# Antibody substitutions against a putative Bacteroidota endonuclease

The target is a putative endonuclease from Bacteroidota, possibly one domain of it: MWAFLIFSTFSMKEFYVYAIKSLERNYIYVGMTDNPERRFDEHNSGKGKATKPYAPFRMIFLEKVGPREAARKREKYLKSGVGKEFLRNLI

The starting antibody Fv, with heavy (H:) and light (L:) chains each numbered sequentially, was: VH: QVQLVQSGAEVKKPGASVKVSCKASGYNPLNYVIVWVRQAPGQGLEWMGDLDPETGDTFYSENFKGRVTMTRDTSTSTVYMELSSLRSEDTAVYYCARGHRFTGDIGHWGQGTLVTVSS VL: DIQMTQSPSSLSASVGDRVTITCQASQDIGILLSWYQQKPGKAPKLLIYYVKYLADGVPSRFSGSGSGQDYTLTISSLQPEDFATYYCLQSYYLPRTFGQGTKLEIK

Predicted structure:
């Protein structure tokens, strides 16, 4: 049984905003998803087109936001200069 | 700053129960799970179970099934591990720790709680 | 359940030596393998995660390698503060399973 698949932590009805840090490069990717476990697995297995050259990753930030529009606004903030600086301070 | 602060040492008699607390601060609960690990004197590390602090869901080691209960209090950011029907073999240091939800590594550990079971 | 077998169970080495500790998993655990250092009376400390990536603040003399069922922790030039017991942990399957430990003594 896969260790991180046994809990029902994430609701597919909610949107989450996340940041992943490349373990090989100085690179942080910010995104949003309704399924953080699947999305993280996609990035780490090289299925994310934009992120493939930088795999593997560590999830450094994950936040439940709720509605899609609110998550998109939060994602935009985290992609900004101020948001990126906040994320760099987590690592 | 991530901190996991555990309750103090306990001395118990066989057949009693013990409840160890672990107050977690400075972390994002969606990115982590709480892991309980024990270590008997002179022995290795033994995994006891995981607690999902977001949902309260748990997964226990079969070695403790029926005797261990892990709970959480979200209002105080505190988790608990209760071990019942104590025996002398349960004498150990009990650690709470923070495991990364997606990579499984255990990056932050509490200071440990010594539980001594003696008659 | 996955058995994690560490080798050796103990060893003695001199400051400056290269030290290698191995873990063998009873089946393929992928890359969810981590290494821990524990000094007497202290909680374990994460050294390496994802087989080979150093945790924050861990000196570069520590390195990890391996895949599938065989994993290695290497200390390239042993220092006095490296006296400790070392554990591997697989977190790919539940239950999580630790190796039995390797006690490193410096002489």
């Amino acid at each position: 049984m896969w260790a991180f698949l046994i809990f029902s932590t994430f609701s597919m009805k909610e949107f989450y905003v996340y940041a992943i840090k490349s373990l090989e490069r100085n690179y942080i990717y910010v995104g949003m998803t309704d399924n953080p476990e699947r999305r993280f697995d996609e990035h780490n297995s090289g299925k994310g087109k934009a992120t493939k050259p930088y795999a593997p990753f560590r999830m450094i930030f994950l936040e439940k936001v709720g509605p899609r529009e609110a998550a998109r606004k939060r994602e935009k903030y985290l992609k900004s200069g101020v948001g990126k600086e906040f994320l760099r301070n987590l690592i | 700053q991530v901190q996991l602060v555990q309750s103090g040492a306990e001395v118990k008699k066989p057949g009693a129960s013990v409840k160890v607390s672990c107050k977690a601060s400075g972390y994002n609960p969606l990115n982590y799970v709480i892991v309980w690990v024990r270590q008997a004197p002179g022995q290795g590390l033994e995994w006891m179970g995981d607690l999902d602090p977001e949902t309260g869901d748990t997964f226990y080691s079969e070695n403790f099934k029926g005797r261990v209960t892990m709970t959480r209090d979200t209002s105080t950011s505190t988790v608990y591990m209760e071990l019942s029907s104590l025996r002398s073999e349960d004498t150990a240091v009990y650690y709470c720790a923070r495991g990364h939800r997606f990579t499984g590594d255990i990056g932050h550990w509490g200071q440990g709680t010594l539980v001594t079971v003696s008659s | 359940d996955i058995q994690m077998t560490q080798s050796p169970s103990s060893l003695s080495a001199s400051v400056g030596d290269r030290v290698t500790i191995t873990c063998q998993a009873s089946q393929d655990i992928g890359i969810l393998l981590s290494w821990y250092q524990q000094k007497p009376g202290k909680a374990p400390k994460l050294l390496i995660y994802y087989v080979k990536y150093l945790a924050d603040g861990v000196p570069s003399r520590f390195s990890g390698s391996g895949s599938g069922q065989d994993y290695t922790l290497t200390i390239s030039s042993l220092q006095p503060e490296d006296f400790a017991t070392y554990y591997c942990l697989q977190s790919y399957y539940l239950p999580r399973t630790f190796g039995q430990g390797t006690k490193l003594e410096i002489k």

All structures and binding effects described here came from computational prediction, and none was measured in a lab.

## 1. L:Y53->G, L:S91->K and L:Y92->H

L:Y53 in CDR-L2 lay against target L23, E24 and P56 and hydrogen-bonded to E24. In CDR-L3, L:S91 grazed A3, while L:Y92 touched W2 and made a backbone hydrogen bond with A3.

Together, the substitutions were expected to hurt binding badly, and no reliable pose emerged. Glycine gave up an entire aromatic side chain, a plausible cost, though the other changes may also have mattered.

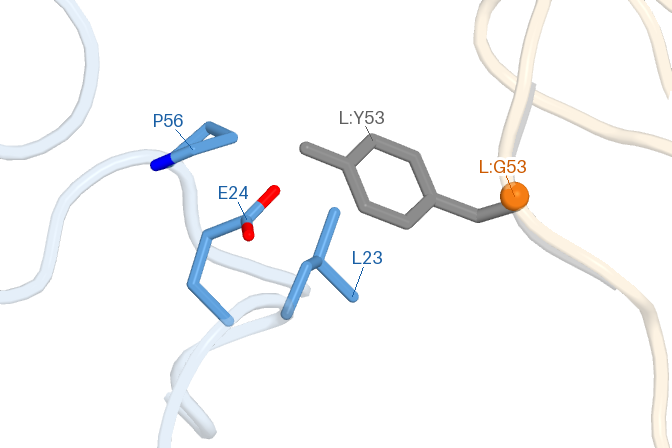
L:Y53->G overlaid on the parent's pose near L23, E24 and P56, with the old side chain gray, the new one orange and target residues blue. Here and below, any dashes link polar atoms that lie close in one sampled model; only those that persist from model to model count as bonds in the text.

## 2. H:N31->H, H:D105->E and L:L32->I

H:N31 in CDR-H1 rested on target M59 and hydrogen-bonded to its backbone. H:D105 in CDR-H3 formed a salt bridge with R58, and L:L32 in CDR-L1 touched F4.

This variant was expected to hurt, and its placement was uncertain. Glutamate kept the charge but lengthened the side chain, while histidine added a ring. Either could have spoiled a close fit.

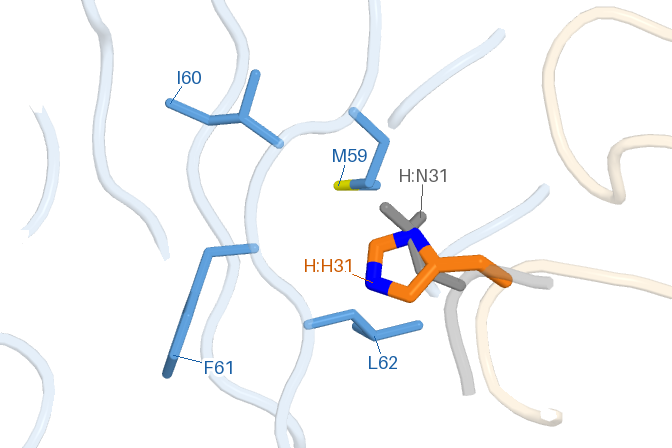
H:N31->H beside target M59, I60, F61 and L62.

## 3. L:L32->P

Here the leucine against target F4 was replaced on its own.

Predicted binding stayed about the same. Proline only brushed W2, suggesting that the leucine's contact with F4 was dispensable.

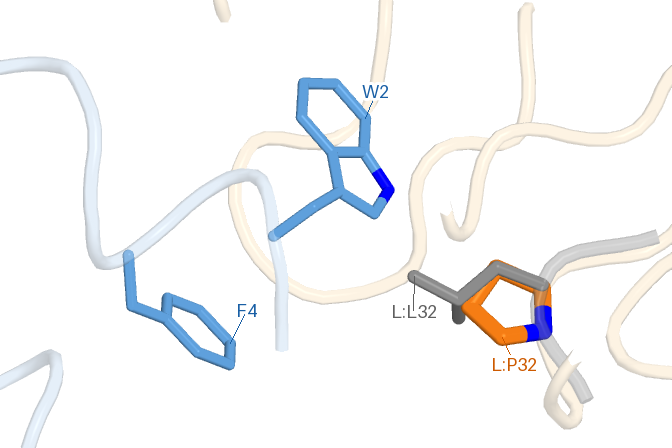
L:L32->P with target W2 and F4.

## 4. L:Y49->N

L:Y49, a framework residue just before CDR-L2, leaned on target L23 and R58.

Asparagine was expected to hurt severely, leaving no dependable pose. Short and polar, it was probably a poor partner for the nonpolar side chain of L23.

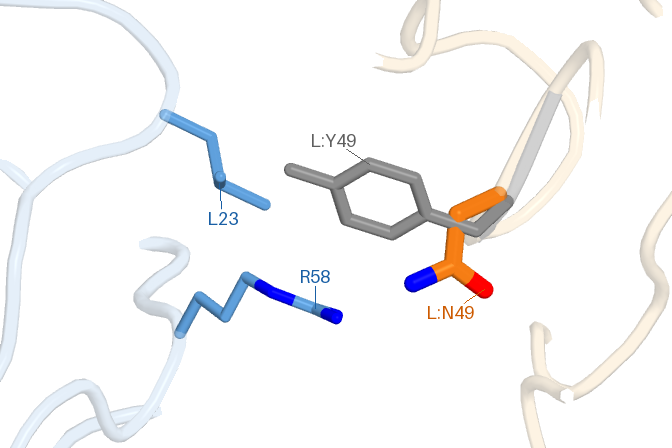
L:Y49->N overlaid on the parent's pose near target L23 and R58.

## 5. H:L30->E, L:D56->V and L:L94->W

H:L30 in CDR-H1 nestled against target Y16, L62, E63 and K64. L:D56 in CDR-L2 had no consistent contact, and L:L94 in CDR-L3 touched A3 and I6.

The combination was expected to hurt greatly, and the complex could not be modelled with confidence. Glutamate may have disrupted hydrophobic packing and repelled E63, or tryptophan may have crowded I6.

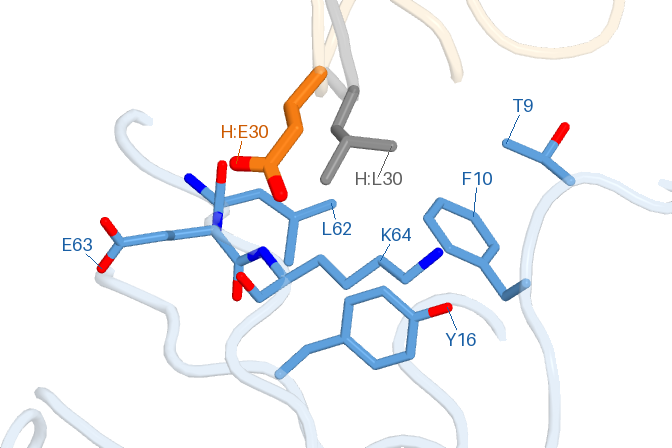
H:L30->E overlaid on the parent's pose among target Y16, L62, E63 and K64.

## 6. H:D52->E and L:Y53->W

H:D52 in CDR-H2 touched target F7 and T9 and hydrogen-bonded to T9. L:Y53 covered L23, E24 and P56.

Although chemically conservative, the pair was expected to hurt a great deal. No trustworthy pose was found. Both side chains grew, perhaps disturbing the hydrogen bonds to T9 and E24.

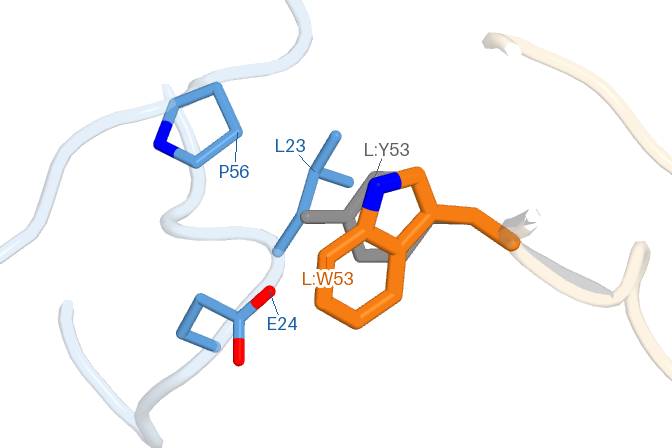
L:Y53->W overlaid on the parent's pose near target L23, E24 and P56.

## 7. H:N31->Y

The asparagine bonded to the backbone of target M59 now changed alone.

Tyrosine was expected to hurt sharply, and the binding mode became uncertain. A bulky ring may not have fitted so close to the target's strand, which would also agree with the histidine in variant 2.

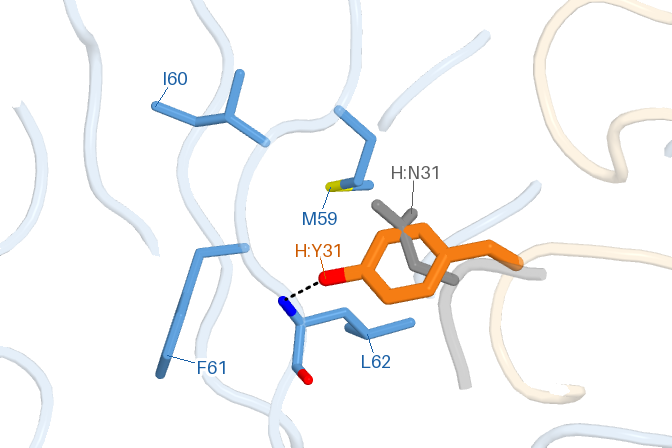
H:N31->Y beside target M59, I60, F61 and L62.

## 8. H:I34->L, L:L32->Q and L:Y93->H

H:I34 in CDR-H1 made no lasting target contact. L:L32 touched F4, and L:Y93 in CDR-L3 skimmed M1 and A3.

These substitutions were expected to help, and all three entered the parent sequence. L:Q32 settled against W2 and L:H93 against M1, while H:L34 stayed out of contact. A better fit to the target's N-terminus seemed likely, but no single change could take the credit.

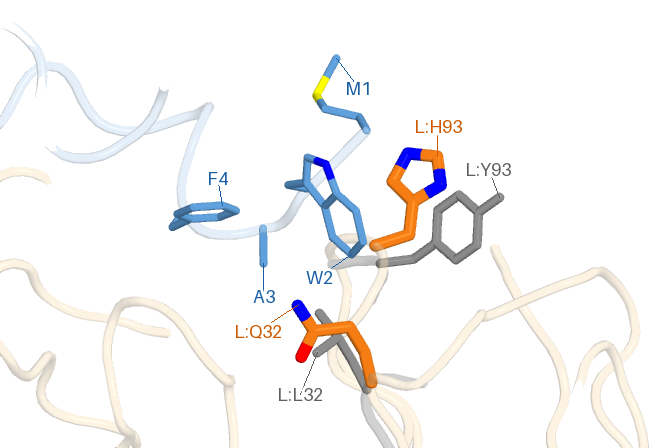
L:L32->Q and L:Y93->H with target M1, W2, A3 and F4.

## 9. H:N31->V

In the new parent sequence, H:N31 still touched target M59 and hydrogen-bonded to its backbone.

Valine was expected to help and was carried forward. It gave up the hydrogen bond but lay against both M59 and F61, and neighboring H:L30 gained contact with F10. Given the tyrosine result, this spot appeared to favor a compact hydrophobic side chain.

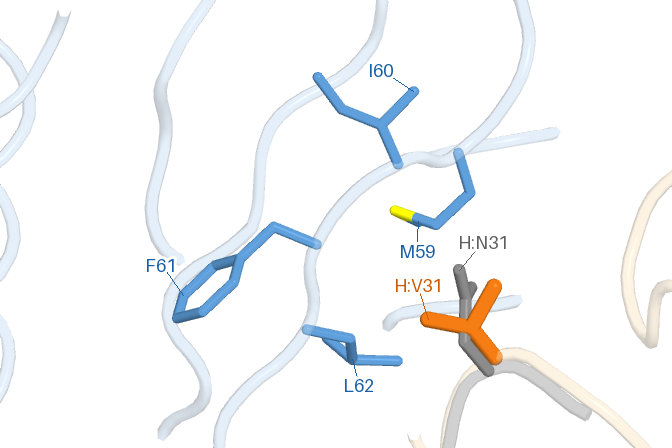
H:N31->V beside target M59, I60, F61 and L62.

## 10. L:Y49->Q and L:Y50->H

Both tyrosines touched target L23. L:Y49 also reached R58, and L:Y50 in CDR-L2 hydrogen-bonded to N44.

Replacing them was expected to hurt heavily, with no convincing pose. As in variant 4, polar residues probably covered L23 poorly, though the two effects could not be separated.

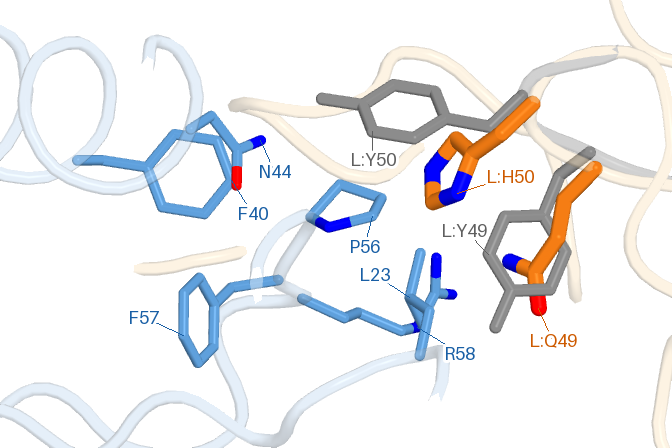
L:Y49->Q and L:Y50->H overlaid on the parent's pose near target L23, N44 and R58.

## 11. H:D57->R

H:D57 in CDR-H2 sat against target F7.

Reversing the charge was expected to make little difference, so the parent sequence stayed. Arginine kept the F7 contact, although H:V31 lost touch with M59. The sign of the charge seemed unimportant here.

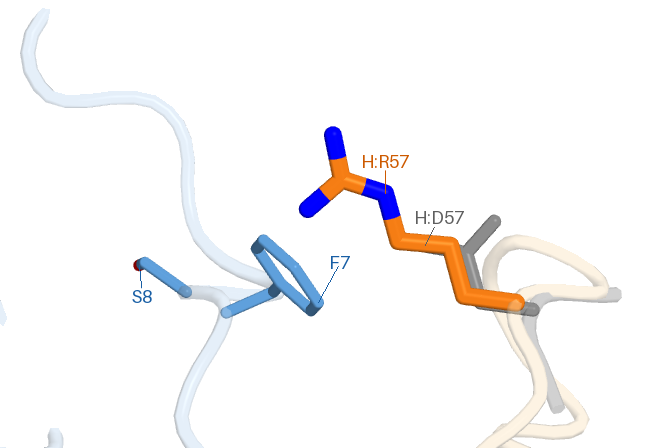
H:D57->R with target F7 and S8.

## 12. H:F102->E, L:Y92->F and L:R96->K

H:F102 in CDR-H3 was surrounded by target F10, P36, F40, M59 and L62. In CDR-L3, L:Y92 now only grazed M1 and W2, and L:R96 grazed F4.

This set was expected to hurt drastically and yielded no reliable complex. Burying a carboxylate in a hydrophobic pocket was the likeliest cause, since the other changes were mild and peripheral.

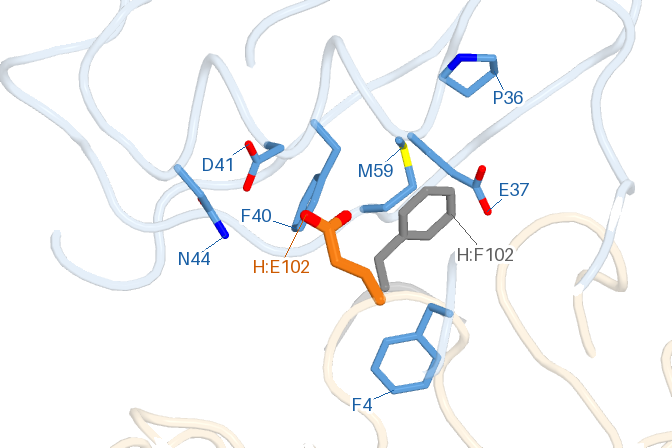
H:F102->E overlaid on the parent's pose near target P36, E37, F40 and M59.

## 13. H:D57->M

The aspartate against target F7 was exchanged for a flexible, nonpolar residue.

The substitution was expected to hurt. Methionine only brushed L5 and S8, while H:D50 and H:D52 lost their packing with F7 and H:F59 lost I6. L:L94 gained W2, but that apparently did not offset a looser hold on the loop. Unlike arginine, methionine did not preserve the F7 contact.

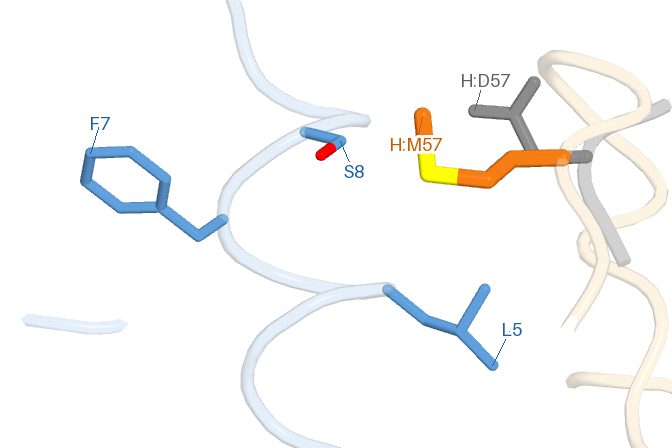
H:D57->M with target L5, F7 and S8.

## 14. H:D52->S, H:T103->V and L:Y50->F

Each original residue made a hydrogen bond to the target: H:D52 to T9, H:T103 in CDR-H3 to R58, and L:Y50 to N44. H:D52 also touched F7, and L:Y50 touched L23.

The trio was expected to hurt considerably, and the pose was left in doubt. Valine and phenylalanine lacked the hydroxyls, and serine may have been too short to reach T9. Which loss mattered most remained unclear.

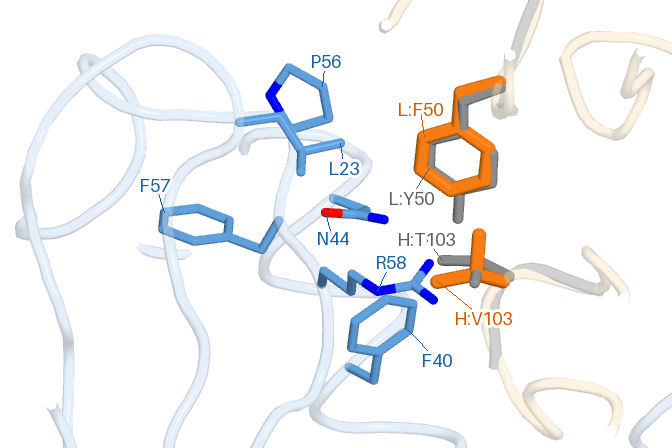
L:Y50->F and H:T103->V overlaid on the parent's pose near target L23, N44 and R58.

## 15. H:D105->N

H:D105 paired with target R58 through a salt bridge. Asparagine offered nearly the same shape without the charge.

This small change was expected to hurt badly. H:N105 made no steady contact, H:H100 came away from R58, and H:V31 lost M59 and F61. The salt bridge thus appeared to hold neighboring contacts along the strand in place.

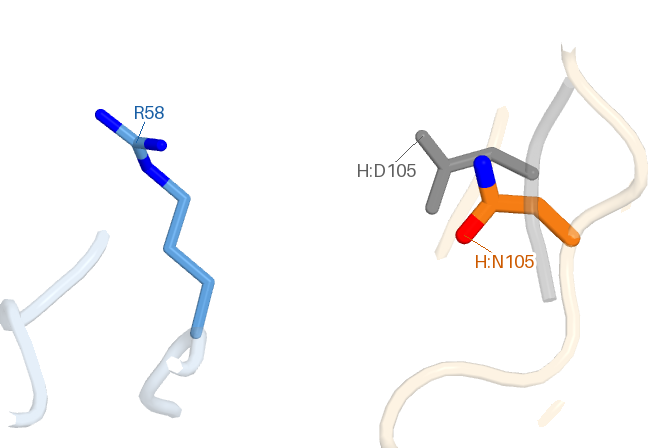
H:D105->N with target R58.

## 16. H:D57->M and H:G104->V

H:D57 touched target F7, while H:G104 in CDR-H3 lay just within reach of F4.

The pair was expected to leave binding roughly unchanged and was not kept. H:M57 had no stable contact, and H:D50 and H:F59 again lost F7 and I6, respectively. H:V104, however, pressed against W2 and F4. Since methionine alone was predicted to hurt, valine probably compensated.

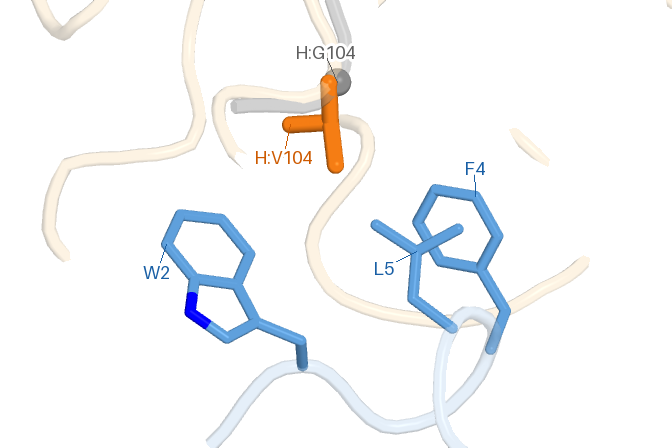
H:G104->V with target W2, F4 and L5.

## 17. H:L30->Q and H:D105->Q

H:L30 was tucked against target F10, Y16, L62 and E63, and H:D105 held R58.

The glutamines were expected to hurt severely, and no credible pose resulted. Judging by variant 15, losing the salt bridge could have been enough, so the effect at H:30 remained uncertain.

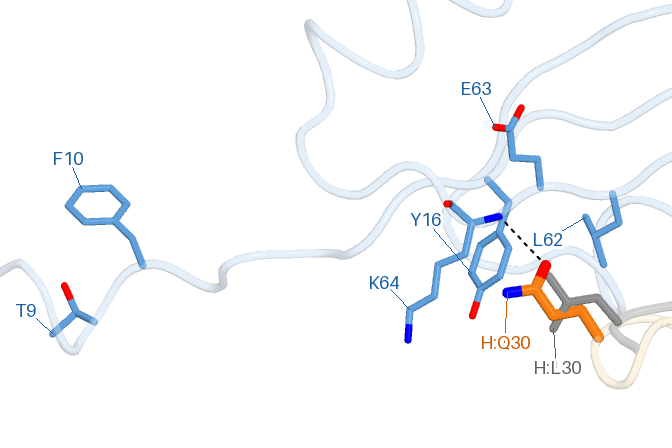
H:L30->Q overlaid on the parent's pose among target F10, Y16, L62 and E63.

## 18. H:T58->I and L:Y49->L

H:T58 in CDR-H2 lightly touched target F7, and L:Y49 lay against L23 and R58.

This pair was expected to help and joined the parent sequence. H:I58 still only grazed F7, and L:L49 kept L23 but not R58. H:F102 gained L5, while H:T103 lost its hydrogen bond to R58. Unlike asparagine or glutamine, leucine preserved a nonpolar surface for L23. The contacts did not clearly explain the gain or assign it to either substitution.

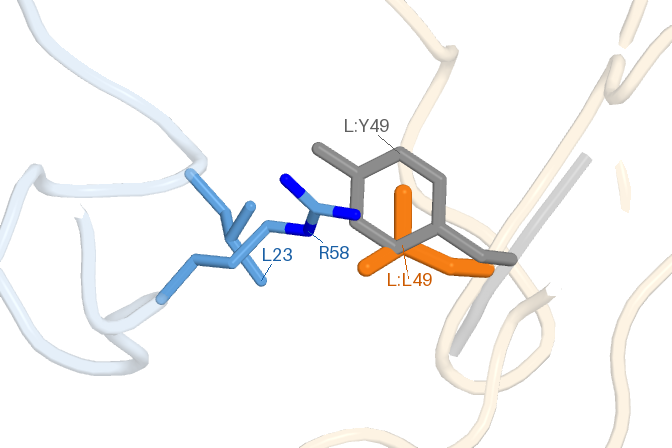
L:Y49->L with target L23 and R58.

## What the predictions favor

The best design was variant 18, carrying H:N31->V, H:I34->L, H:T58->I, L:L32->Q, L:Y49->L and L:Y93->H. It had a confidently modelled interface and was predicted to bind far better than the start.

Its sequence was: VH: QVQLVQSGAEVKKPGASVKVSCKASGYNPLVYVLVWVRQAPGQGLEWMGDLDPETGDIFYSENFKGRVTMTRDTSTSTVYMELSSLRSEDTAVYYCARGHRFTGDIGHWGQGTLVTVSS VL: DIQMTQSPSSLSASVGDRVTITCQASQDIGIQLSWYQQKPGKAPKLLILYVKYLADGVPSRFSGSGSGQDYTLTISSLQPEDFATYYCLQSYHLPRTFGQGTKLEIK

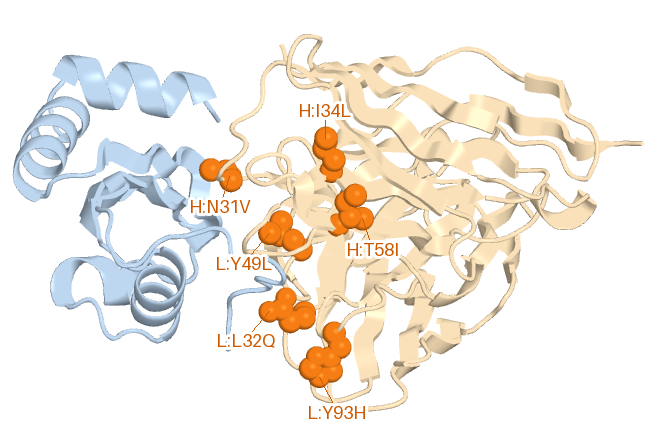
The final complex, with the target pale blue, the binder pale orange and side chains that differ from the start as orange spheres.

Along the target's R58 to E63 strand, the predictions favored aspartate at H:105 for the salt bridge to R58, and compact valine at H:31 against M59, F61 and L62. The best design also kept leucine at H:30 and phenylalanine at H:102, in the hydrophobic pocket around F10, F40 and M59, although neither was varied alone.

Target L23 appeared to want nonpolar cover, supplied by leucine at L:49 and tyrosines at L:50 and L:53. At the N-terminal loop, CDR-H2 held I6 and F7, H:D52 and H:R101 hydrogen-bonded to T9, and L:Q32 bonded to the backbone of W2. There was some latitude here, with proline tolerated at L:32 and arginine at H:57.

The clearest changes to avoid were neutralizing H:105, a large ring at H:31, a short polar residue at L:49 and methionine alone at H:57. Combined substitutions also argued, less directly, against polar or charged residues at H:30 and H:102.